Scientist: The target is a DUF4259 domain-containing protein, with this sequence: MGTWDIGPFDNDTAADWCGTLDDASLEARQGLVHDTLAGAVGTTDELDADVAAEAVAAAALVATQFPGGERAHPHYGPDEPLPDLTGLRALALQTLDRVVTEPSELLELWEESGEGNLWQSGIDRLRTVLAPTPPGEQLAPNLLPAAPVDAPGRPS

The starting design is a 93-residue minibinder: RLLRRYGAKISREDYERELRLVEEALRRVRDPEAREALELLREAYRDVYRRPGDSLQGPGIMHRLHKKIAKLVPGEVEPPEELYEEMRRARRR

Structure prediction before any mutation:
């Protein structure tokens, strides 16, 4: 896998994956992002580095749609519009947890490179954006009983 | 291995030709977004040309940049599909 920096889109695997998003219809892109994230989370044996690299790129795209999210690289990231991905927030977090949890080939490769700490700090920044964070959501004055996000009568 | 360079026996003449075409396009193209993509593509071809089998960038990003430029400024470049397919084939090794 050709990789030239630590960012989510700074590798040739992510570039090819972004190409598949650009080639798909707008309405298909949410499913592609979902399936990429779910594929990583669903891997219980060693997580292949290419699968993990695509999943990190997918999680980064989800993060762009939340406060504090960094934009995708203007040329290495996808060129076509993305649909609403905000419903994938929890799955993207689970994906980033999976990517940094053994057995993970991408994690092993970054640790062997000597830049594992720098790479992991980038992953942690994505996790911070995707986590339910105190500053933005904690201060929201909208503690409405029937918030559109959930129906209060169905938490497990 | 993540910083693994591409090691493919791809014709130096093919890289030289494509690099010249990119440089020629940079002399003509005025669209700022297309120029940025061309500059990135030029540097990728220069890296592969100087260090065949040891470059950091590969067919994924190079092909996408090339296709992006072709969309932004139709008629200025043509992505060399066979070259990128050969590079992808070599990557799978």
């Amino acid at each position: 896998m050709g990789t030239w920096d630590i960012g989510p889109f700074d590798n040739d695997t992510a570039a090819d994956w972004c190409g598949t998003l650009d080639d798909a219809s707008l309405e298909a892109r949410q499913g592609l992002v979902h399936d990429t994230l779910a594929g990583a989370v669903g891997t219980t044996d060693e997580l292949d580095a290419d699968v993990a690299a695509e999943a990190v790129a997918a999680a980064a795209l989800v993060a762009t749609q939340f406060p504090g999210g960094e934009r995708a690289h203007p040329h290495y990231g996808p060129d076509e519009p993305l649909p609403d991905l905000t419903g994938l927030r929890a799955l993207a977090l689970q994906t980033l947890d999976r990517v940094v949890t053994e057995p993970s080939e991408l994690l092993e490769l970054w640790e062997e490179s000597g830049e594992g700490n720098l790479w992991q700090s980038g992953i942690d920044r994505l996790r911070t954006v995707l986590a339910p964070t105190p500053p933005g959501e904690q201060l929201a004055p909208n503690l409405l009983p029937a918030a559109p996000v959930d129906a209060p009568g169905r938490p497990s | 291995r993540l910083l693994r360079r591409y090691g493919a026996k791809i014709s130096r003449e093919d890289y030289e030709r494509e690099l010249r075409l990119v440089e020629e396009a940079l002399r003509r193209v005025r669209d700022p977004e297309a120029r940025e993509a061309l500059e990135l593509l030029r540097e990728a071809y220069r890296d592969v040309y100087r260090r065949p089998g040891d470059s950091l960038q590969g067919p994924g990003i190079m092909h996408r940049l090339h296709k992006k430029i072709a969309k932004l400024v139709p008629g200025e470049v043509e992505p060399p599909e066979e070259l990128y397919e050969e590079m992808r084939r070599a990557r799978r090794r």

What is the site like?

Colleague: The target offers acidic side chains, including Asp12, Asp16 and Asp79, beside a packing surface formed by Trp4, Ala15, His75 and Tyr76. The binder lays its third helix across them. All the structures and outcomes here come from computational prediction, not measurement.

Scientist: Can you tell me whether changing the binder with L65I and K71R improves or worsens binding?

Colleague: It worsens predicted binding. Ile65 packs against target Tyr76, where leucine only grazed His75, and Arg71 trades a faint contact with target Glu80 for a salt bridge to Asp79. Both look useful, so the contacts don't explain the decline.

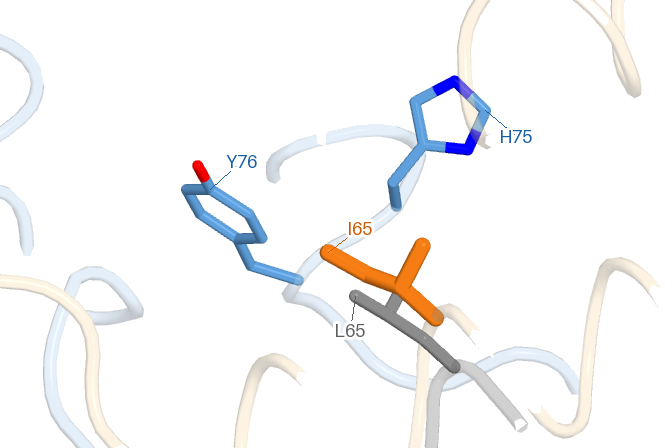
L65I beside target His75 and Tyr76, with the old side chain gray, the new one orange and target residues blue. Here and below, any dashes link polar atoms that lie close in one sampled model; the text goes by what most predictions agree on, which may be fewer bonds.

Scientist: Is the candidate with R64K and K67R worse at binding than the running best?

Colleague: No, it's predicted to be far better, and becomes the running best. Lys64 keeps the salt bridge to target Asp79, gives up Asp22, and settles against Tyr76 and Gly77. Arg67 pairs with target Asp23, which lysine hardly reached. The slimmer lysine may suit the target's loop while arginine's reach helps farther along the helix, but either substitution could account for the gain.

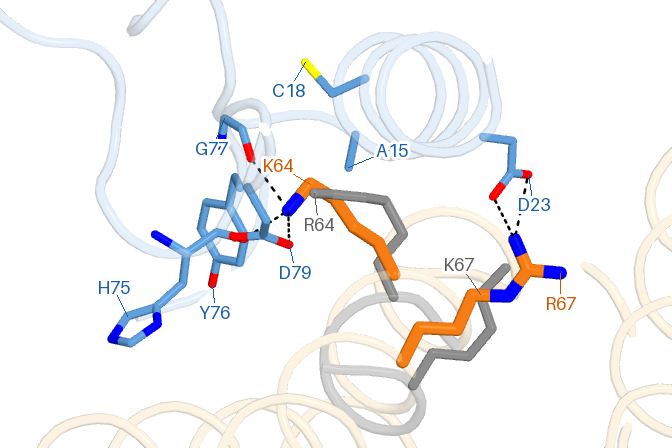
R64K and K67R among target Ala15, Cys18, Asp23, Tyr76 and Asp79.

Scientist: What's your verdict on G58H with L65T: a help, a hindrance, or neither?

Colleague: A large hindrance, as modelled. Gly58, in the loop before the third helix, makes a backbone hydrogen bond to target Asp12. Histidine instead leans on target Gly2 and Trp4, Thr65 has no lasting contact, and the binder shifts. That turn may need glycine's small size.

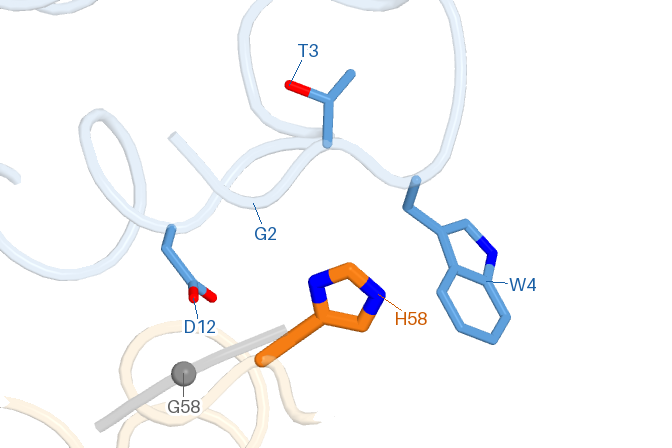
G58H near target Gly2, Thr3, Trp4 and Asp12.

Scientist: Do Q57S and R91K improve or worsen binding?

Colleague: Neither; the prediction looks neutral, so the running best stays. Position 57 only brushes target Asp12 either way. Lys91, in the fourth helix, keeps the salt bridge to target Asp12 but loses Asp16, perhaps offset by a new bridge from binder Lys64 to target Asp22.

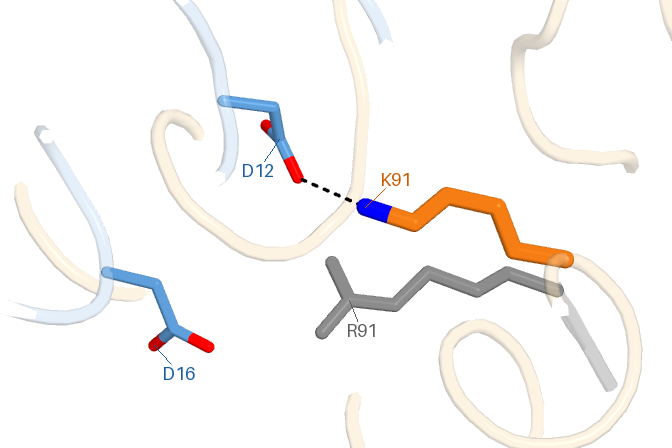
R91K beside target Asp12 and Asp16.

Scientist: Is the R5L and R88H candidate worse than the running best?

Colleague: Yes, far worse in the prediction. Position 5 has no stable contact before or after, but His88 loses arginine's salt bridge to target Asp16, and the binder moves. Histidine, shorter and mostly uncharged, is probably a poor partner for that carboxylate.

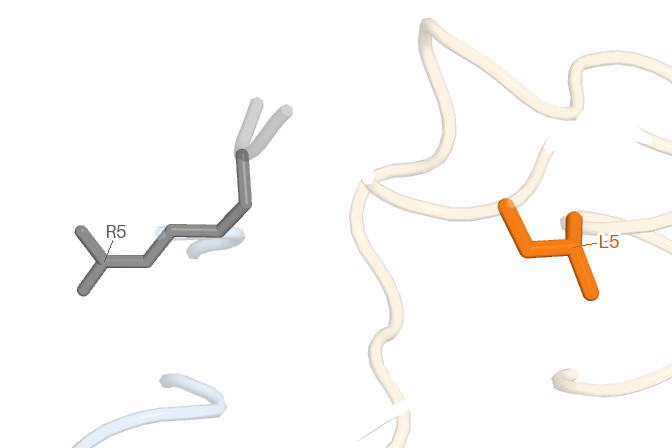
R5L, with the old binder laid onto the new pose and no target residue close enough to draw.

Scientist: Are G58A, P59S and G60D a help, a hindrance, or neither?

Colleague: A major predicted hindrance, with no reliable placement of the binder. Both glycines had hydrogen-bonded to target Asp12 through their backbones, with Pro59 between them. Aspartate might be repelled by this acidic patch, or the turn might be disturbed.

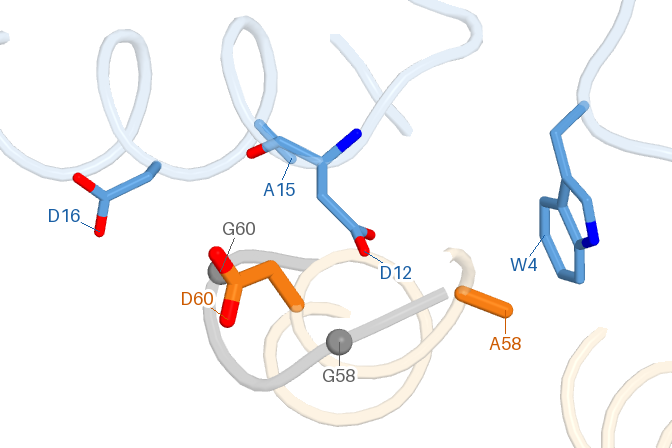
G60D and G58A with target Trp4, Asp12, Ala15 and Asp16.

Scientist: Can you tell me whether R5L with E33R improves or worsens binding?

Colleague: It's expected to worsen it greatly. Arg5 had no persistent contact, and Glu33, in the second helix, only skimmed target His75. The new pose is too uncertain to interpret, so contacts offer no explanation.

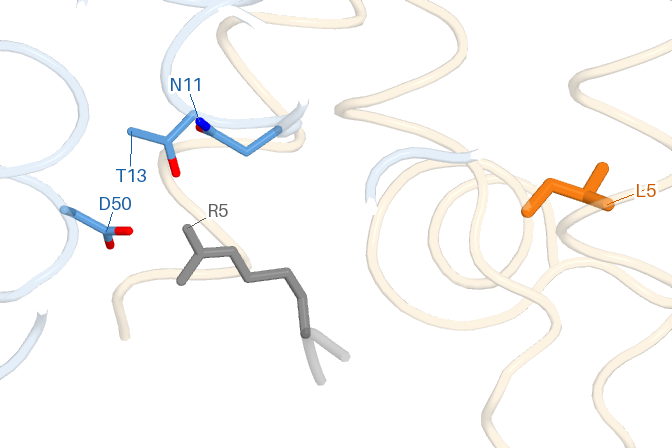
R5L laid onto the earlier design's pose, with target Asn11, Thr13 and Asp50.

Scientist: Is the candidate with E36T, A37H and R91H a worse binder?

Colleague: Yes, much worse by prediction. Thr36 loses glutamate's hydrogen bond to target His75, though His37 picks one up. His91 gives up the salt bridges to target Asp12 and Asp16. Since lysine was tolerated at 91, losing the positive charge may contribute.

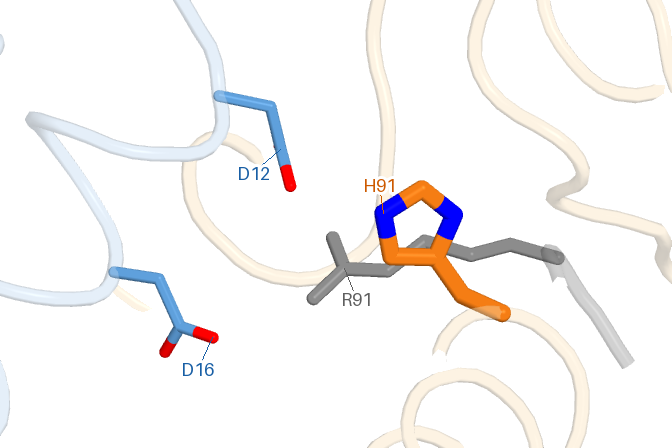
R91H beside target Asp12 and Asp16.

Scientist: Could you give me your verdict on R5H, K64V and R91H?

Colleague: A large computed hindrance. Val64 retains only packing against target Ala15, losing the Asp79 salt bridge and the hydrogen bonds to the His75 and Gly77 backbone. Valine has neither the reach nor the charge for those. His91 again loses its salt bridges, while position 5 stays out of contact, so the blame may be shared.

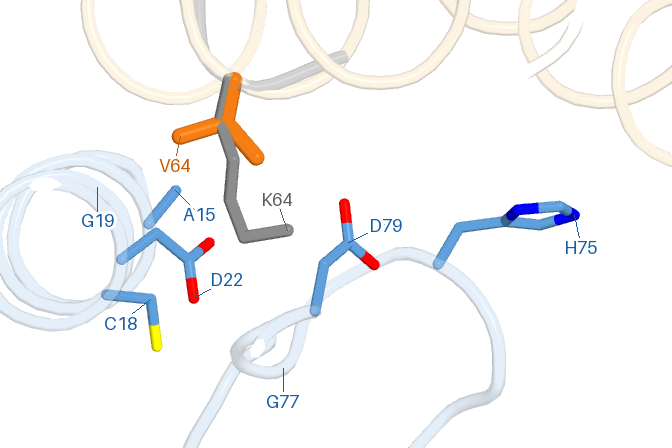
K64V among target Ala15, His75, Gly77 and Asp79.

Scientist: Do L40Q and I61R improve or worsen binding?

Colleague: They sharply worsen modelled binding. Leu40, in the second helix, rested against target His75 and Tyr76, and glutamine lets go. Arg61 hydrogen-bonds to target Tyr76 but loses isoleucine's packing with Ala15, and binder Glu36 releases target His75. This patch seems to prefer nonpolar partners.

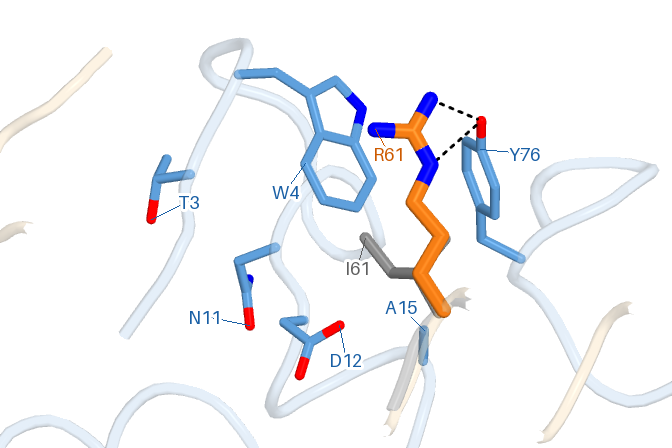
I61R among target Trp4, Asp12, Ala15 and Tyr76.

Scientist: Is the L56Q and K64R candidate worse than the running best?

Colleague: Yes, it's predicted to be far worse. Gln56 stays against target Trp4 and adds a backbone hydrogen bond with Thr3. Arg64 regains target Asp22 but loses the His75 backbone bond and the packing with Tyr76 and Gly77. That fits a preference for lysine at 64, without isolating it.

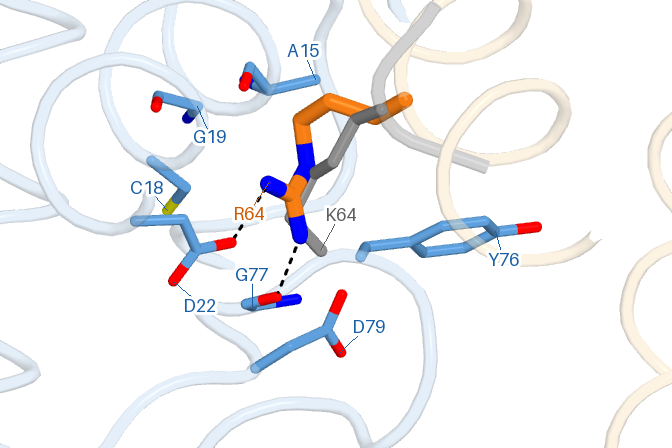
K64R among target Ala15, Asp22, Tyr76, Gly77 and Asp79.

Scientist: What about G58N, I61N and R67K: help, hindrance, or neither?

Colleague: A severe hindrance in the prediction, which finds no dependable pose. The substitutions alter the glycine bonded to target Asp12, the isoleucine against target Ala15 and Tyr76, and the arginine paired with target Asp23. Any of these could matter.

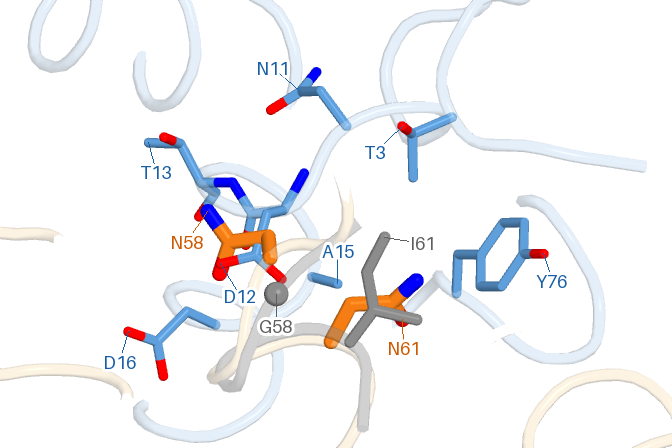
I61N and G58N laid onto the earlier design's pose, near target Asp12, Ala15 and Tyr76.

Scientist: Does L3M with P59R improve or worsen binding?

Colleague: It greatly worsens expected binding. Met3 loses leucine's contacts with target Thr3 and Trp110. Arg59 gains a salt bridge to target Asp16 and a backbone bond to Asp12, yet binder Leu56 leaves target Trp4 and binder Ile61 leaves target Ala15. Proline may shape the start of the helix in a way the new bonds can't make up for.

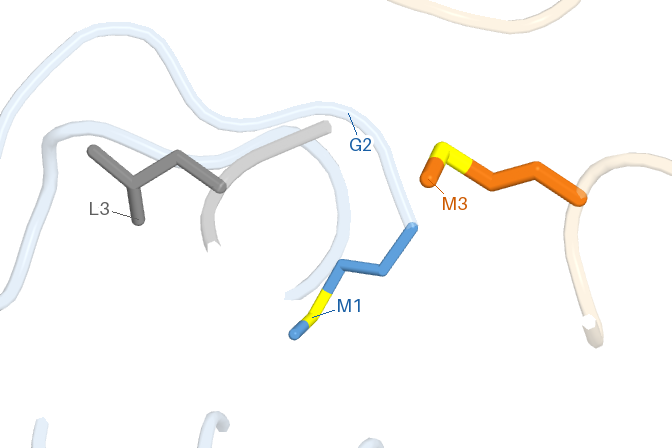
L3M near target Met1 and Gly2, with the old binder laid onto the new pose.

Scientist: Is the candidate with R5F and E36K worse at binding?

Colleague: Yes, far worse as computed. Phe5, like arginine, finds no steady partner. Lys36 still lies against target His75 but loses the hydrogen bond, as threonine did, suggesting that an acceptor is useful there.

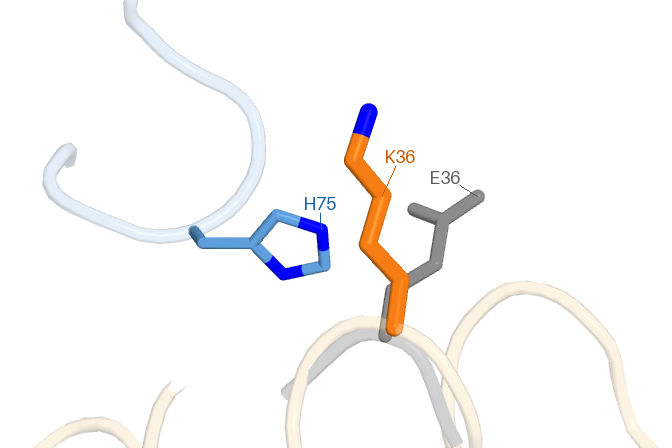
E36K beside target His75.

Scientist: Your verdict on L21R, L56K and G60N?

Colleague: A help to predicted binding, and this becomes the running best. Asn60 keeps glycine's backbone bond to target Asp12, adds a hydrogen bond to that residue's backbone, and nestles against Asp12 and Asp16. Lys56 stays on target Trp4 and pairs backbones with Thr3, though Gln56 did that in a losing candidate. Arg21, like leucine, makes no lasting contact. The binder shifts, and its Leu2 and Leu3 release target Trp110. Asn60's neutral amide is a plausible contributor, but it isn't tested alone.

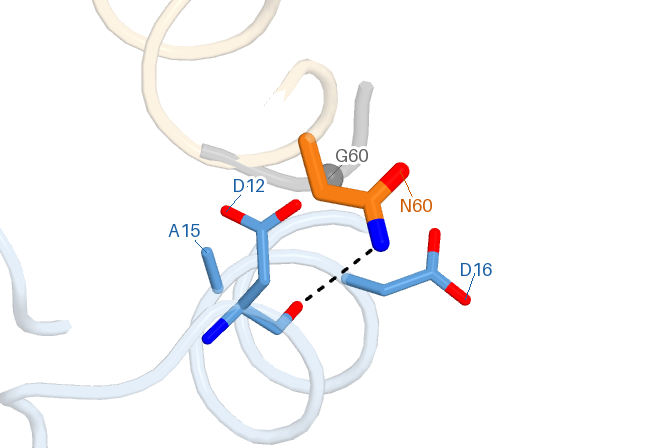
G60N beside target Asp12, Ala15 and Asp16.

Scientist: Can you tell me whether L40I, I61V and K68Q improve or worsen binding?

Colleague: They worsen it greatly in the prediction. Ile40 and Val61 keep their packing partners, although the binder moves. Gln68 still hydrogen-bonds to target His75, but loses the Pro74 backbone bond and replaces the Asp79 salt bridge with a hydrogen bond. The missing charge may matter, as may the altered nonpolar shapes.

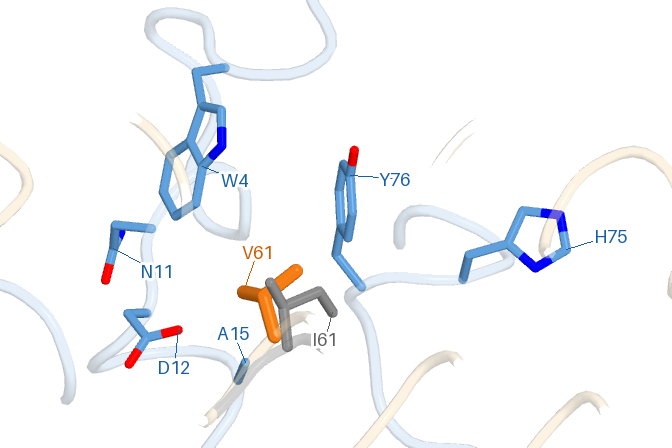
I61V among target Trp4, Asp12, Ala15 and Tyr76.

Scientist: Is the candidate with E18N, Q57Y and V77L worse than the running best?

Colleague: Yes, it's modelled as much worse. Gln57 lay against target Trp4, whereas Tyr57 only grazes Thr3 and Tyr76. The pose changes, and binder Lys64 loses its bond to the target's His75 backbone. Positions 18 and 77 have no stable target contacts before or after, so any effect from them is presumably indirect.

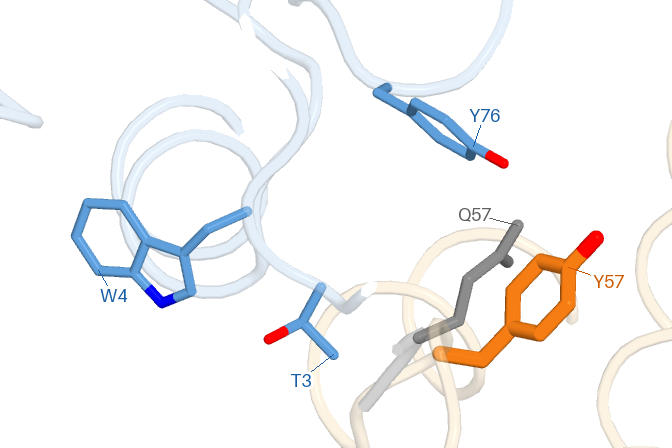
Q57Y near target Thr3, Trp4 and Tyr76.

Scientist: Are L3P, Y49I and Q57Y a help, a hindrance, or neither?

Colleague: A predicted help, giving a new running best. Here Tyr57 preserves the packing with target Trp4, and binder Asn60 gains contact with target Ala15. Positions 3 and 49 stay off the interface, so contacts explain little of the gain. Since Q57Y appears in both a losing and a winning candidate, the accompanying substitutions seem to matter.

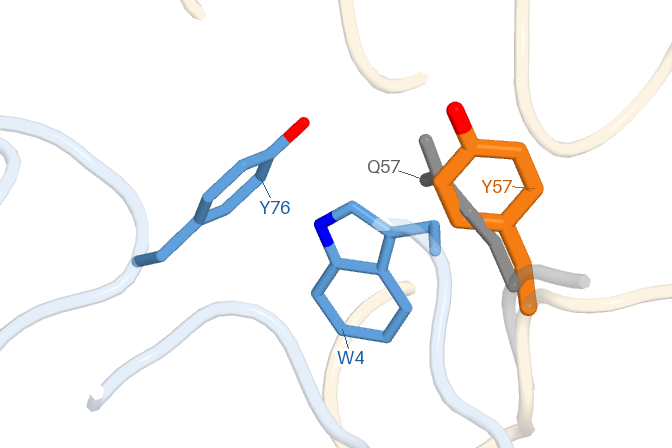
Q57Y beside target Trp4 and Tyr76.

Scientist: Which design is best overall?

Colleague: That one, which is predicted to bind far better than the start, with a confidently modelled interface. It carries L3P, L21R, Y49I, L56K, Q57Y, G60N, R64K and K67R: RLPRRYGAKISREDYERELRRVEEALRRVRDPEAREALELLREAYRDVIRRPGDSKYGPNIMHKLHRKIAKLVPGEVEPPEELYEEMRRARRR

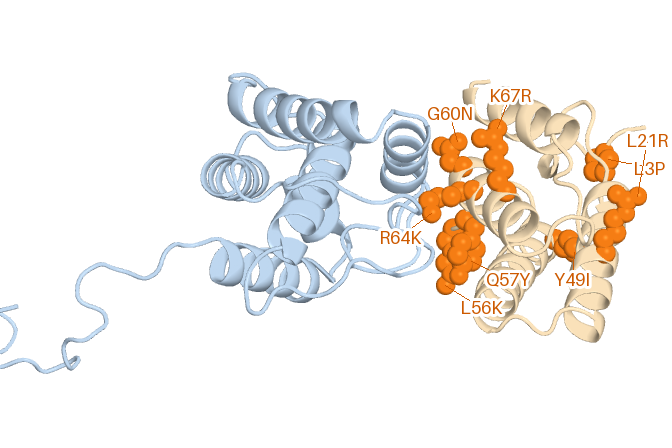
The whole final complex, with the target pale blue, the binder pale orange and side chains that differ from the start as orange spheres.

Scientist: So what does this target want from a binder?

Colleague: The predictions favor a nonpolar center surrounded by well-placed polar groups. Binder Leu40 covers target His75 and Tyr76, and binder Ile61 covers target Trp4, Ala15 and Tyr76. The binder's Lys56 and Tyr57 also lie against that tryptophan. For hydrogen bonds, they favor asparagine at 60 facing target Asp12 and glutamate at 36 facing target His75.

They also favor positive charge: lysines at 64 and 68 for target Asp79 and the nearby loop backbone, lysine at 71 for target Glu80, and arginine or lysine at 91 for target Asp12. Binder Arg67 is carried forward, although its salt bridge is absent from the final interface.

They disfavor candidates that replace the binder's Gly58 or Pro59, put polar residues at 40 and 61, place an acid at 60, or remove positive charge from 64, 68, 88 or 91. Every candidate replacing binder Arg5 also fares badly, for no visible reason. Because the substitutions always come in groups, each of these preferences remains an inference.